Target, an ABM domain-containing protein: MDGTGRIGRLMMMRAQPGRGSELADALVRVAEGLRGFPGCELYLVSQDRSAPDTVRVTEVWADEAAAQAALAAPAADSTAPSVNDVLAMLAGPPERVDVVPLGGVGAGDAGR

Starting antibody Fv: VH: QVQLQQSGAELVKPGASVKLSCKASGYSFTSHSMNWVRQRPEQGLEWIGWISSGWGVDQYNEKFKGKATLTTDTSSSTAYMQLSRLTSEDSAVYFCARYDLDTDSMYWGQGTLVTVSA VL: DIVMTQSPATLSVTPGDRVSLSCRASQSLDKAVHWYQQKSHESPRLLIKYASELASGIPSRFSGSGSGSDFTLSINSVEPEDVGVYYCQNYMSMRTTFGAGTKLELK

The predicted pose of the binder on its target:
Amino acid sequence: MDGTGRIGRLMMMRAQPGRGSELADALVRVAEGLRGFPGCELYLVSQDRSAPDTVRVTEVWADEAAAQAALAAPAADSTAPSVNDVLAMLAGPPERVDVVPLGGVGAGDAGR
Amino acid sequence: QVQLQQSGAELVKPGASVKLSCKASGYSFTSHSMNWVRQRPEQGLEWIGWISSGWGVDQYNEKFKGKATLTTDTSSSTAYMQLSRLTSEDSAVYFCARYDLDTDSMYWGQGTLVTVSA
Amino acid sequence: DIVMTQSPATLSVTPGDRVSLSCRASQSLDKAVHWYQQKSHESPRLLIKYASELASGIPSRFSGSGSGSDFTLSINSVEPEDVGVYYCQNYMSMRTTFGAGTKLELK
């Protein structure tokens, strides 16, 4: 236990054929909507260079409750796409790897 | 190794409800969604829906809304499907199945037979 | 939802026959189709992914072709153990659908 309760998630999403950039753009808008959101420490969207329909999100949250609160937040209160809007672009269910944030440059204060 | 162990056969009366389970092992349960599929005698495969405990969302085939309710218990790595207001048309084998985008593999449980009989 | 139409419903064959099973989608899927084999009293087994890619451990007598809305599963020399039902699956979106199946049986 790192003693902070911080959680990390490595998300992988595969867009429907040819919709990778559309998905990536939508997820960047989700990330912009999380600016200043309580407990959101990192939400980085990356498109796979060799497989443009694959988009990955690296997340760090202060705790599980913060992550849940972000998912529960109404999309109608922002211009960001809803969870259902993102799901509609996917070829299959998202995949997630849970990780413990250990630290790094640009990942916030994971060690402190 | 990925394993999906489904609960045993059910014999139930019309109008009753049943809750089927699918216990997962060999992978991080929250990393993948769980699909449910119905196969009635001598008939094809019908997708019921999926649920993701890690993502906190689900989707249902419209045909099964009101009939099936999907839930999970992450502490036991178990997915559940409750079938309500059963009729003889609900007699079938019910499969749980996990799809893995990385390996393009579908990992199926062994199926649970539900028989609805007066 | 995307409708997957399989034909024929039943195909009676003799070992050694070359056969083709058809699957047609109600809209273009590019190559987002998987094929499964289900033998009696078993769970479905993945045969072909993405319309044409042979799944691991599947005999080379199986092949898949097609794109868009028309897809074909071929068996170039049927074996007795190939008896079963073959399903195509739409994988274009998270709301997957299956065809009604083609039953392959021996004469």
């Amino acid at each position: 236990m790192d003693g902070t309760g911080r959680i990390g998630r490595l998300m992988m999403m595969r867009a429907q054929p040819g919709r990778g950039s559309e998905l990536a753009d939508a997820l960047v808008r989700v990330a912009e909507g999380l600016r200043g959101f309580p407990g959101c420490e990192l939400y980085l969207v990356s498109q796979d260079r060799s497989a443009p329909d694959t988009v990955r999100v690296t997340e760090v949250w202060a705790d599980e409750a913060a992550a849940q609160a972000a998912l529960a937040a109404p999309a109608a209160d922002s211009t960001a796409p809803s969870v259902n809007d993102v799901l509609a672009m996917l070829a299959g269910p998202p995949e997630r790897v849970d990780v413990v944030p250990l630290g790094g440059v640009g990942a916030g204060d994971a060690g402190r | 190794q990925v394993q999906l162990q489904q609960s045993g056969a059910e014999l139930v009366k019309p109008g009753a409800s049943v809750k089927l389970s699918c216990k997962a092992s060999g992978y991080s349960f929250t990393s993948h969604s769980m699909n449910w599929v119905r196969q009635r005698p001598e008939q094809g495969l019908e997708w019921i829906g999926w649920i993701s405990s890690g993502w906190g969302v689900d989707q249902y085939n419209e045909k099964f809304k009101g009939k099936a309710t999907l839930t999970t218990d992450t502490s036991s790595s178990t997915a559940y499907m409750q079938l309500s207001r059963l009729t003889s048309e609900d007699s079938a084998v019910y499969f749980c199945a996990r799809y893995d985008l990385d390996t393009d593999s579908m990992y199926w449980g062994q199926g649970t037979l539900v028989t609805v009989s007066a | 939802d995307i409708v997957m139409t399989q034909s024929p419903a039943t195909l009676s064959v003799t070992p050694g026959d070359r056969v083709s099973l058809s699957c047609r989608a109600s809209q273009s899927l590019d190559k987002a189709v998987h094929w499964y084999q289900q033998k009696s009293h078993e769970s479905p087994r993945l045969l072909i992914k993405y319309a044409s890619e042979l799944a691991s451990g599947i005999p080379s007598r199986f092949s898949g072709s097609g794109s868009g809305s028309d897809f074909t599963l071929s068996i170039n020399s049927v074996e007795p153990e190939d008896v079963g039902v073959y399903y195509c699956q739409n994988y274009m979106s998270m709301r997957t659908t299956f065809g009604a199946g083609t039953k392959l049986e021996l004469k």

The site on the target combined strand residues (Met11 to Arg14, Glu95, Arg96, Asp98), helix residues (Leu71, Val83, Val86, Leu87) and loop residues (Gln16, Pro17, Leu90 to Pro94). Numbering runs sequentially along each chain and follows no antibody scheme. All structures and outcomes here came from computational prediction, and none was checked by experiment.

In the starting design, heavy Trp55 lay against a nonpolar patch formed by target Met11, Met13, Val83, Leu87 and Pro94. Heavy CDR-H1 hydrogen-bonded to target Arg96 and Asp98, CDR-H3 met target Met12, Arg14 and Glu95, and light CDR-L3 reached target Pro17 and the stretch from Leu87 to Pro93. Each variant was compared with the parent, meaning the best design up to that point.

Heavy Ser28→His, in CDR-H1, was predicted to be deleterious. The serine had only grazed target Asp98, and with histidine the complex could not be modelled with confidence. A bulky ring may be hard to accommodate at this edge, but so faint a contact does not explain the loss. The starting design remained the parent.

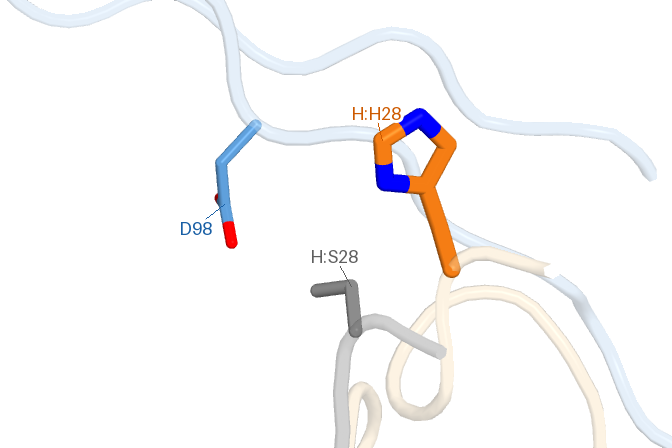
Heavy Ser28→His near target Asp98, with the old side chain in gray, the new one in orange and target residues in blue. The close-ups each come from a single predicted structure, whose polar contacts are dashed; the text follows the consensus of the predictions, so the two can differ.

Light Ser93→Ile, in CDR-L3, gave weaker predicted binding and was dropped. The serine sat just within reach of target Gln16, Leu90 and Ala91, whereas the variant had no reliable binding geometry. Isoleucine adds bulk and removes a hydroxyl, and either change might be unwelcome at this spot.

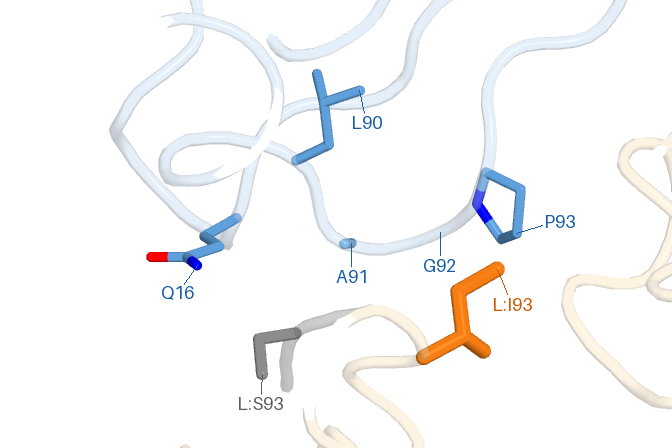
Light Ser93→Ile overlaid on the parent's pose, with target Gln16 and Leu90 to Pro93.

Heavy Leu101→Phe, in CDR-H3, was predicted to be neutral. Leucine had rested against target Met12, Arg14 and Glu95, with a hydrogen bond from its backbone to Glu95. Phenylalanine kept that bond and the contacts with Met12 and Glu95, but no longer leaned on Arg14. The ring apparently fitted without adding anything useful, so the parent was unchanged.

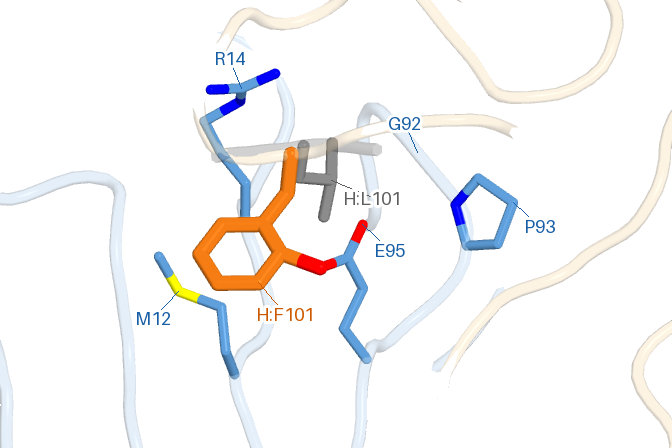
Heavy Leu101→Phe among target Met12, Arg14, Gly92, Pro93 and Glu95.

Heavy Thr30→Glu, heavy Ser31→Arg and light Met94→Leu together brought a predicted loss. In the parent, heavy Thr30 hydrogen-bonded to target Asp98, heavy Ser31 paired backbone to backbone with target Arg96, and light Met94 lay across target Leu87, Leu90, Gly92 and Pro93. The variant's placement was uncertain. Both heavy mutations would put a long side chain near a target residue of the same charge, but the loss could not be assigned to any one of the three. None was kept.

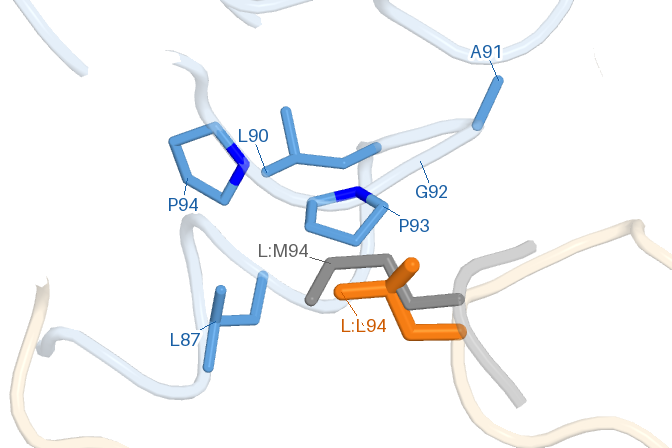
Light Met94→Leu with target Leu87 and Leu90 to Pro94.

Heavy Ser28→Asp with heavy Thr30→Asp left predicted binding about the same. Heavy Asp28 made no lasting contact with the target, and heavy Asp30 traded the threonine's hydrogen bond for a like-charge approach to target Asp98. That trade would normally be unfavorable, so its tolerance suggested that this edge of the interface contributed little, perhaps because water screens the charges. The pair was not carried forward.

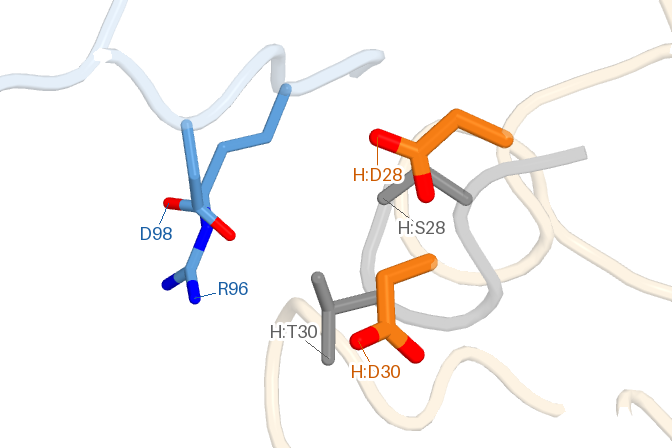
Heavy Ser28→Asp and Thr30→Asp near target Arg96 and Asp98.

The combination of heavy Ser33→Asn, heavy Trp55→Asp and light Ser93→Ile was predicted to be deleterious, and was discarded. Heavy Ser33 had touched target Pro93, and heavy Trp55, in CDR-H2, had covered the nonpolar patch from target Met11 and Met13 to Leu87. No dependable complex emerged for the variant. A small, charged aspartate is a poor chemical match for that patch, but light Ile93 had already caused a predicted loss alone, so the cost of removing the tryptophan was not isolated.

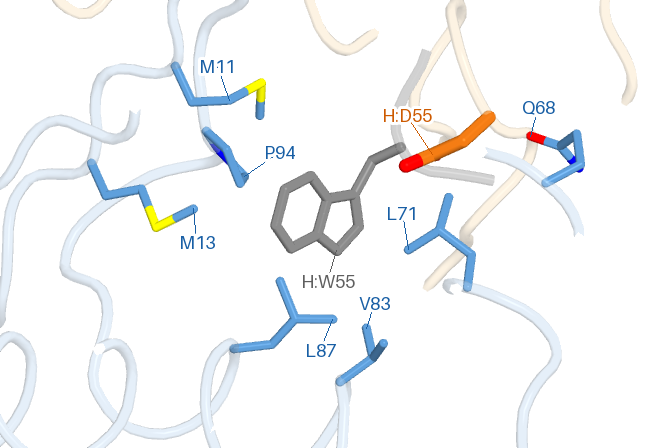
Heavy Trp55→Asp overlaid on the parent's pose, with target Met11, Met13, Gln68, Leu71, Val83, Leu87 and Pro94.

Heavy Asp100→Lys, in CDR-H3, produced no clear change in predicted binding. The aspartate had been close to the like charge of target Glu95. Lysine removed that pairing but only brushed the glutamate, forming no salt bridge, and heavy Trp55 lost its contact with target Val83. Reversing the charge was not enough here, and the parent stood.

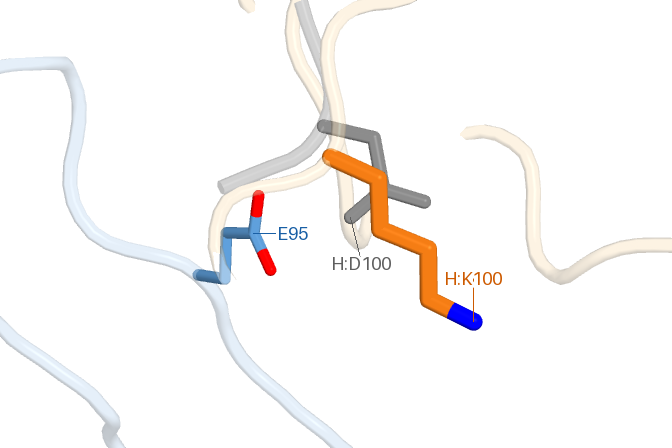
Heavy Asp100→Lys beside target Glu95.

Predicted binding was weaker with heavy Ser33→Lys, light Tyr50→Gly and light Tyr91→Phe. Heavy Ser33 had sat against target Pro93. Both light tyrosines had skimmed target Arg14, and light Tyr91 also target Ala91. The variant could not be positioned with confidence. A long lysine might crowd the proline, and the light mutations might loosen the surroundings of CDR-H3, but these possibilities could not be separated. All three were dropped.

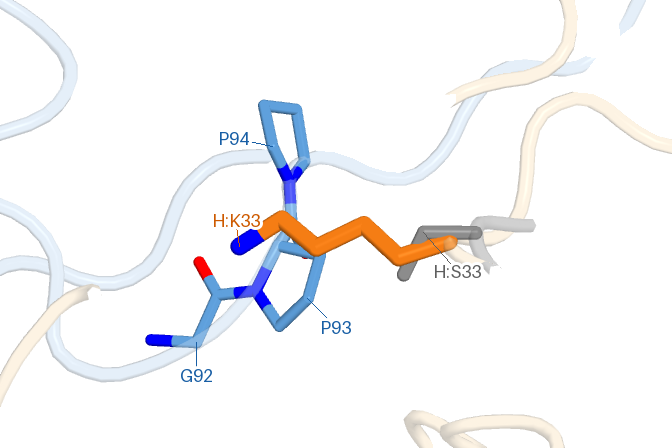
Heavy Ser33→Lys overlaid on the parent's pose, with target Gly92, Pro93 and Pro94.

Heavy Gly56→Asp with light Met92→Tyr was predicted to be beneficial. Heavy position 56, in CDR-H2, had no steady contact with the target before or after. Light Tyr92, in CDR-L3, took over the methionine's contact with target Pro17, and light Asp30 in CDR-L1 now met that proline too. Aromatic rings stack well on proline, which made the tyrosine a plausible source of the gain, although an indirect effect of heavy Asp56 was also possible. This variant became the parent.

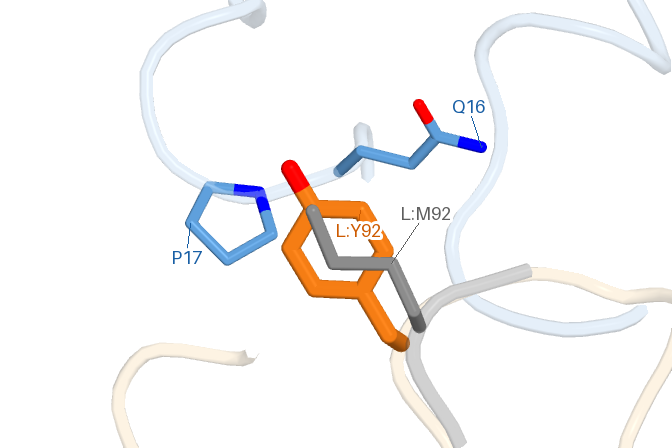
Light Met92→Tyr next to target Gln16 and Pro17.

Light Ser93→Thr was neutral in the prediction and was not retained. Threonine made the same glancing contacts with target Gln16, Leu90 and Ala91, while elsewhere the backbone of heavy Leu101 gained a hydrogen bond to target Arg14. Threonine and isoleucine are both β-branched, so the earlier predicted loss more likely reflected isoleucine's larger size or missing hydroxyl than branching itself.

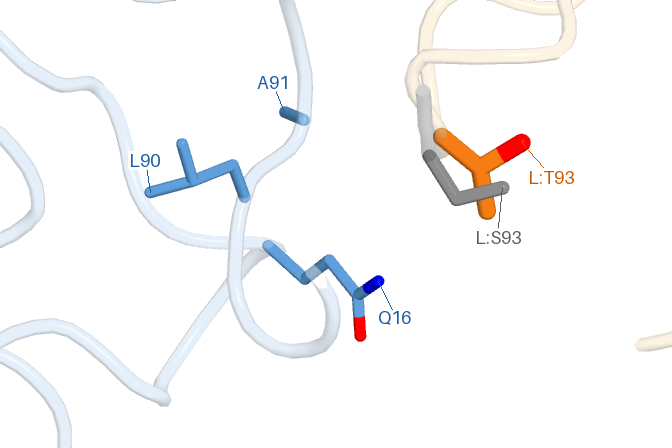
Light Ser93→Thr with target Gln16, Leu90 and Ala91.

Light Met94→Ile gave a large predicted gain. Isoleucine kept the contacts with target Leu87, Leu90 and Gly92 and gave up the one with Pro93. Heavy Trp55 also changed partners, leaving target Leu87 to lie against target Glu95 and hydrogen-bond to its backbone. A shorter, less flexible hydrophobic side chain may seat more cleanly against the two leucines, though the contacts alone did not account for the size of the gain. The mutation was carried into the new parent.

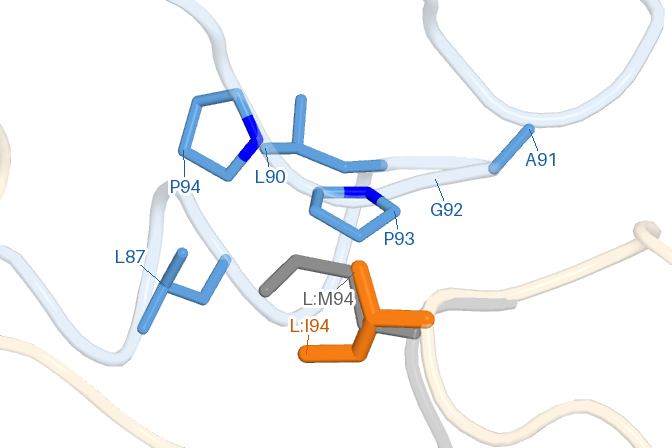
Light Met94→Ile with target Leu87 and Leu90 to Pro94.

Heavy Ser31→Pro, heavy Trp55→Asn and light Ile94→Asn together made predicted binding much weaker. Heavy Ser31 had supplied the backbone pairing with target Arg96, heavy Trp55 had contacted target Met11, Met13, Pro94 and Glu95, and light Ile94 had covered target Leu87, Leu90 and Gly92. The variant had no trustworthy pose. Proline could distort the paired backbone, and the asparagines would offer polar amides to largely nonpolar surfaces. Each was a plausible cause, and the parent was kept.

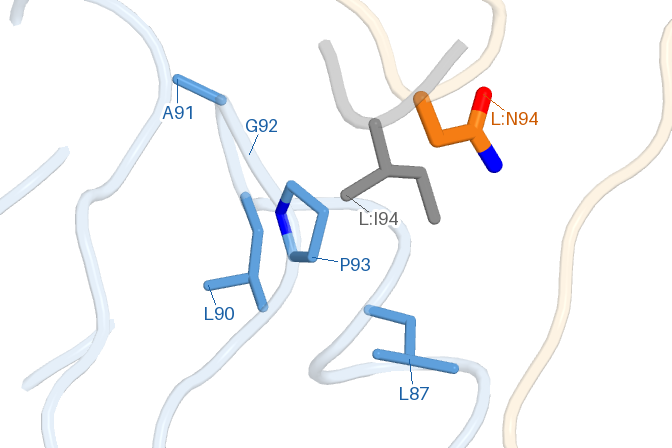
Light Ile94→Asn overlaid on the parent's pose, with target Leu87 and Leu90 to Pro93.

With heavy Ser52→Phe, in CDR-H2, predicted binding was stronger. The serine had scarcely reached target Pro94, whereas the phenylalanine ring pressed against target Met11, Pro94 and Glu95. Heavy Trp55 lost its contact and hydrogen bond with target Glu95 and met the helix residues Leu71 and Val83 of the target instead. Heavy Thr30 regained its hydrogen bond to target Asp98. The ring appeared to fill unused space and let the tryptophan cover more of the nonpolar patch. This variant replaced the parent.

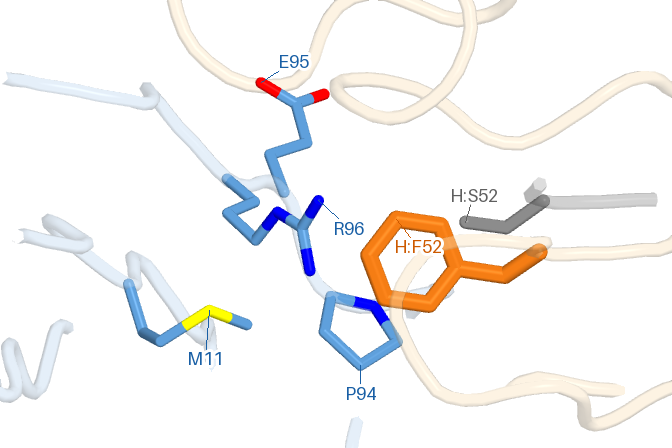
Heavy Ser52→Phe with target Met11, Pro94, Glu95 and Arg96.

Heavy Asp104→Gln, in CDR-H3, was predicted to be neutral. The aspartate had formed a salt bridge with target Arg14, which the glutamine touched only lightly. The ion pair therefore seemed to contribute little, as is common when charged groups are about as well satisfied by water. The parent did not change.

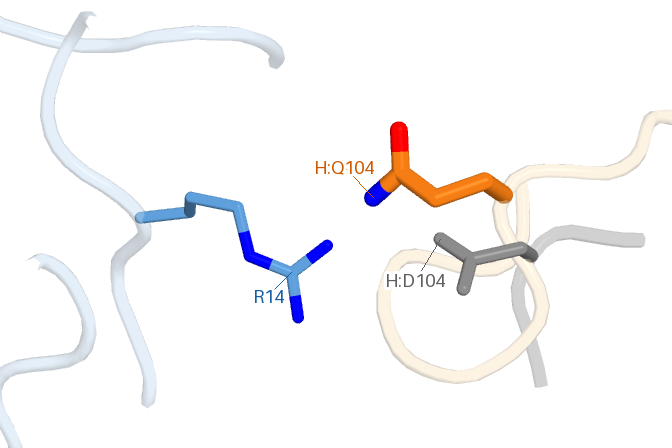
Heavy Asp104→Gln beside target Arg14.

Heavy Asp100→Ser, Leu101→Val and Asp104→Gln together yielded a predicted gain. Heavy Ser100 removed a like charge near target Glu95 and stayed in faint contact with it. Heavy Val101 kept the backbone hydrogen bonds that the parent's leucine made to target Arg14 and Glu95, along with the contacts to Met12 and Glu95. It exchanged packing against target Arg14 for Met13 and Pro94, and heavy Gln104 now lay along Arg14 in place of the salt bridge. Since the glutamine alone had been neutral, the gain probably required at least one of the other mutations, perhaps through a less acidic loop that fitted more closely. All three were kept.

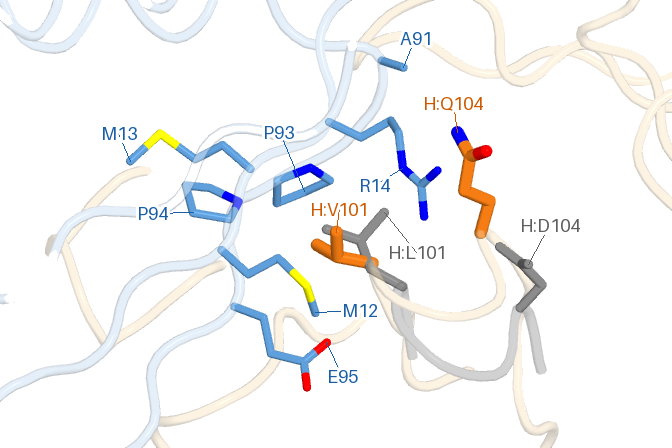
Heavy Leu101→Val and Asp104→Gln with target Met12 to Arg14, Ala91 and Pro93 to Glu95.

That variant was the best design overall, with a confidently modelled interface and much stronger predicted binding than the start. It carried heavy Ser52→Phe, Gly56→Asp, Asp100→Ser, Leu101→Val and Asp104→Gln, and light Met92→Tyr and Met94→Ile.

Final antibody Fv: VH: QVQLQQSGAELVKPGASVKLSCKASGYSFTSHSMNWVRQRPEQGLEWIGWIFSGWDVDQYNEKFKGKATLTTDTSSSTAYMQLSRLTSEDSAVYFCARYSVDTQSMYWGQGTLVTVSA VL: DIVMTQSPATLSVTPGDRVSLSCRASQSLDKAVHWYQQKSHESPRLLIKYASELASGIPSRFSGSGSGSDFTLSINSVEPEDVGVYYCQNYYSIRTTFGAGTKLELK

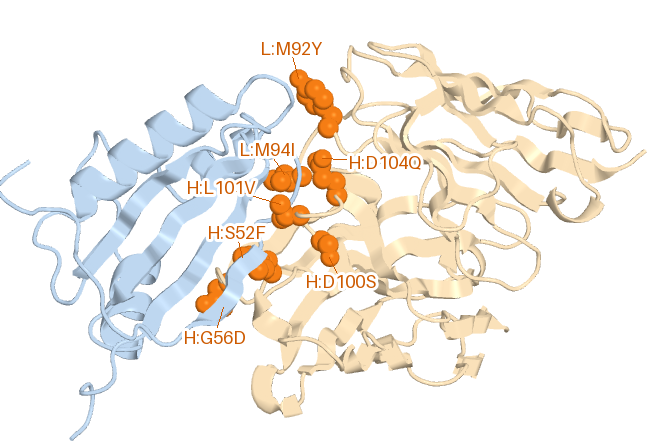
The final complex, with the target in pale blue, the antibody in pale orange and the side chains that differ from the start as orange spheres.

Against this target, the predictions favored well-fitted hydrophobic side chains. The clearest single-mutation evidence was for isoleucine at light 94, against target Leu87 and Leu90, and phenylalanine at heavy 52, against target Pro94. In the final model, heavy Trp55 spanned target Met11, Met13, Leu71, Val83, Val86, Leu87 and Pro94, while heavy Trp50, Val57 and Tyr99 added cover over target Leu87, Gly92 and Pro93. Valine at heavy 101, near target Met12 and Met13, and tyrosine at light 92, on target Pro17, were favored as parts of combinations.

The polar contacts in that model came mostly from the antibody backbone: heavy Ser31 and Gly54 to target Arg96, heavy Val101 to target Arg14 and Glu95, heavy Asp102 to target Arg14, and light Ile94 to target Leu90. Charge matching counted for little in the predictions, and uncharged polar residues served at heavy 100 and 104. The predictions argued against histidine at heavy 28 and isoleucine at light 93, where a small hydroxyl-bearing residue sufficed. With less certainty, because these were tried only in combinations, they also disfavored small polar or charged residues at heavy 55, asparagine at light 94, and replacing the serines at heavy 31 and 33.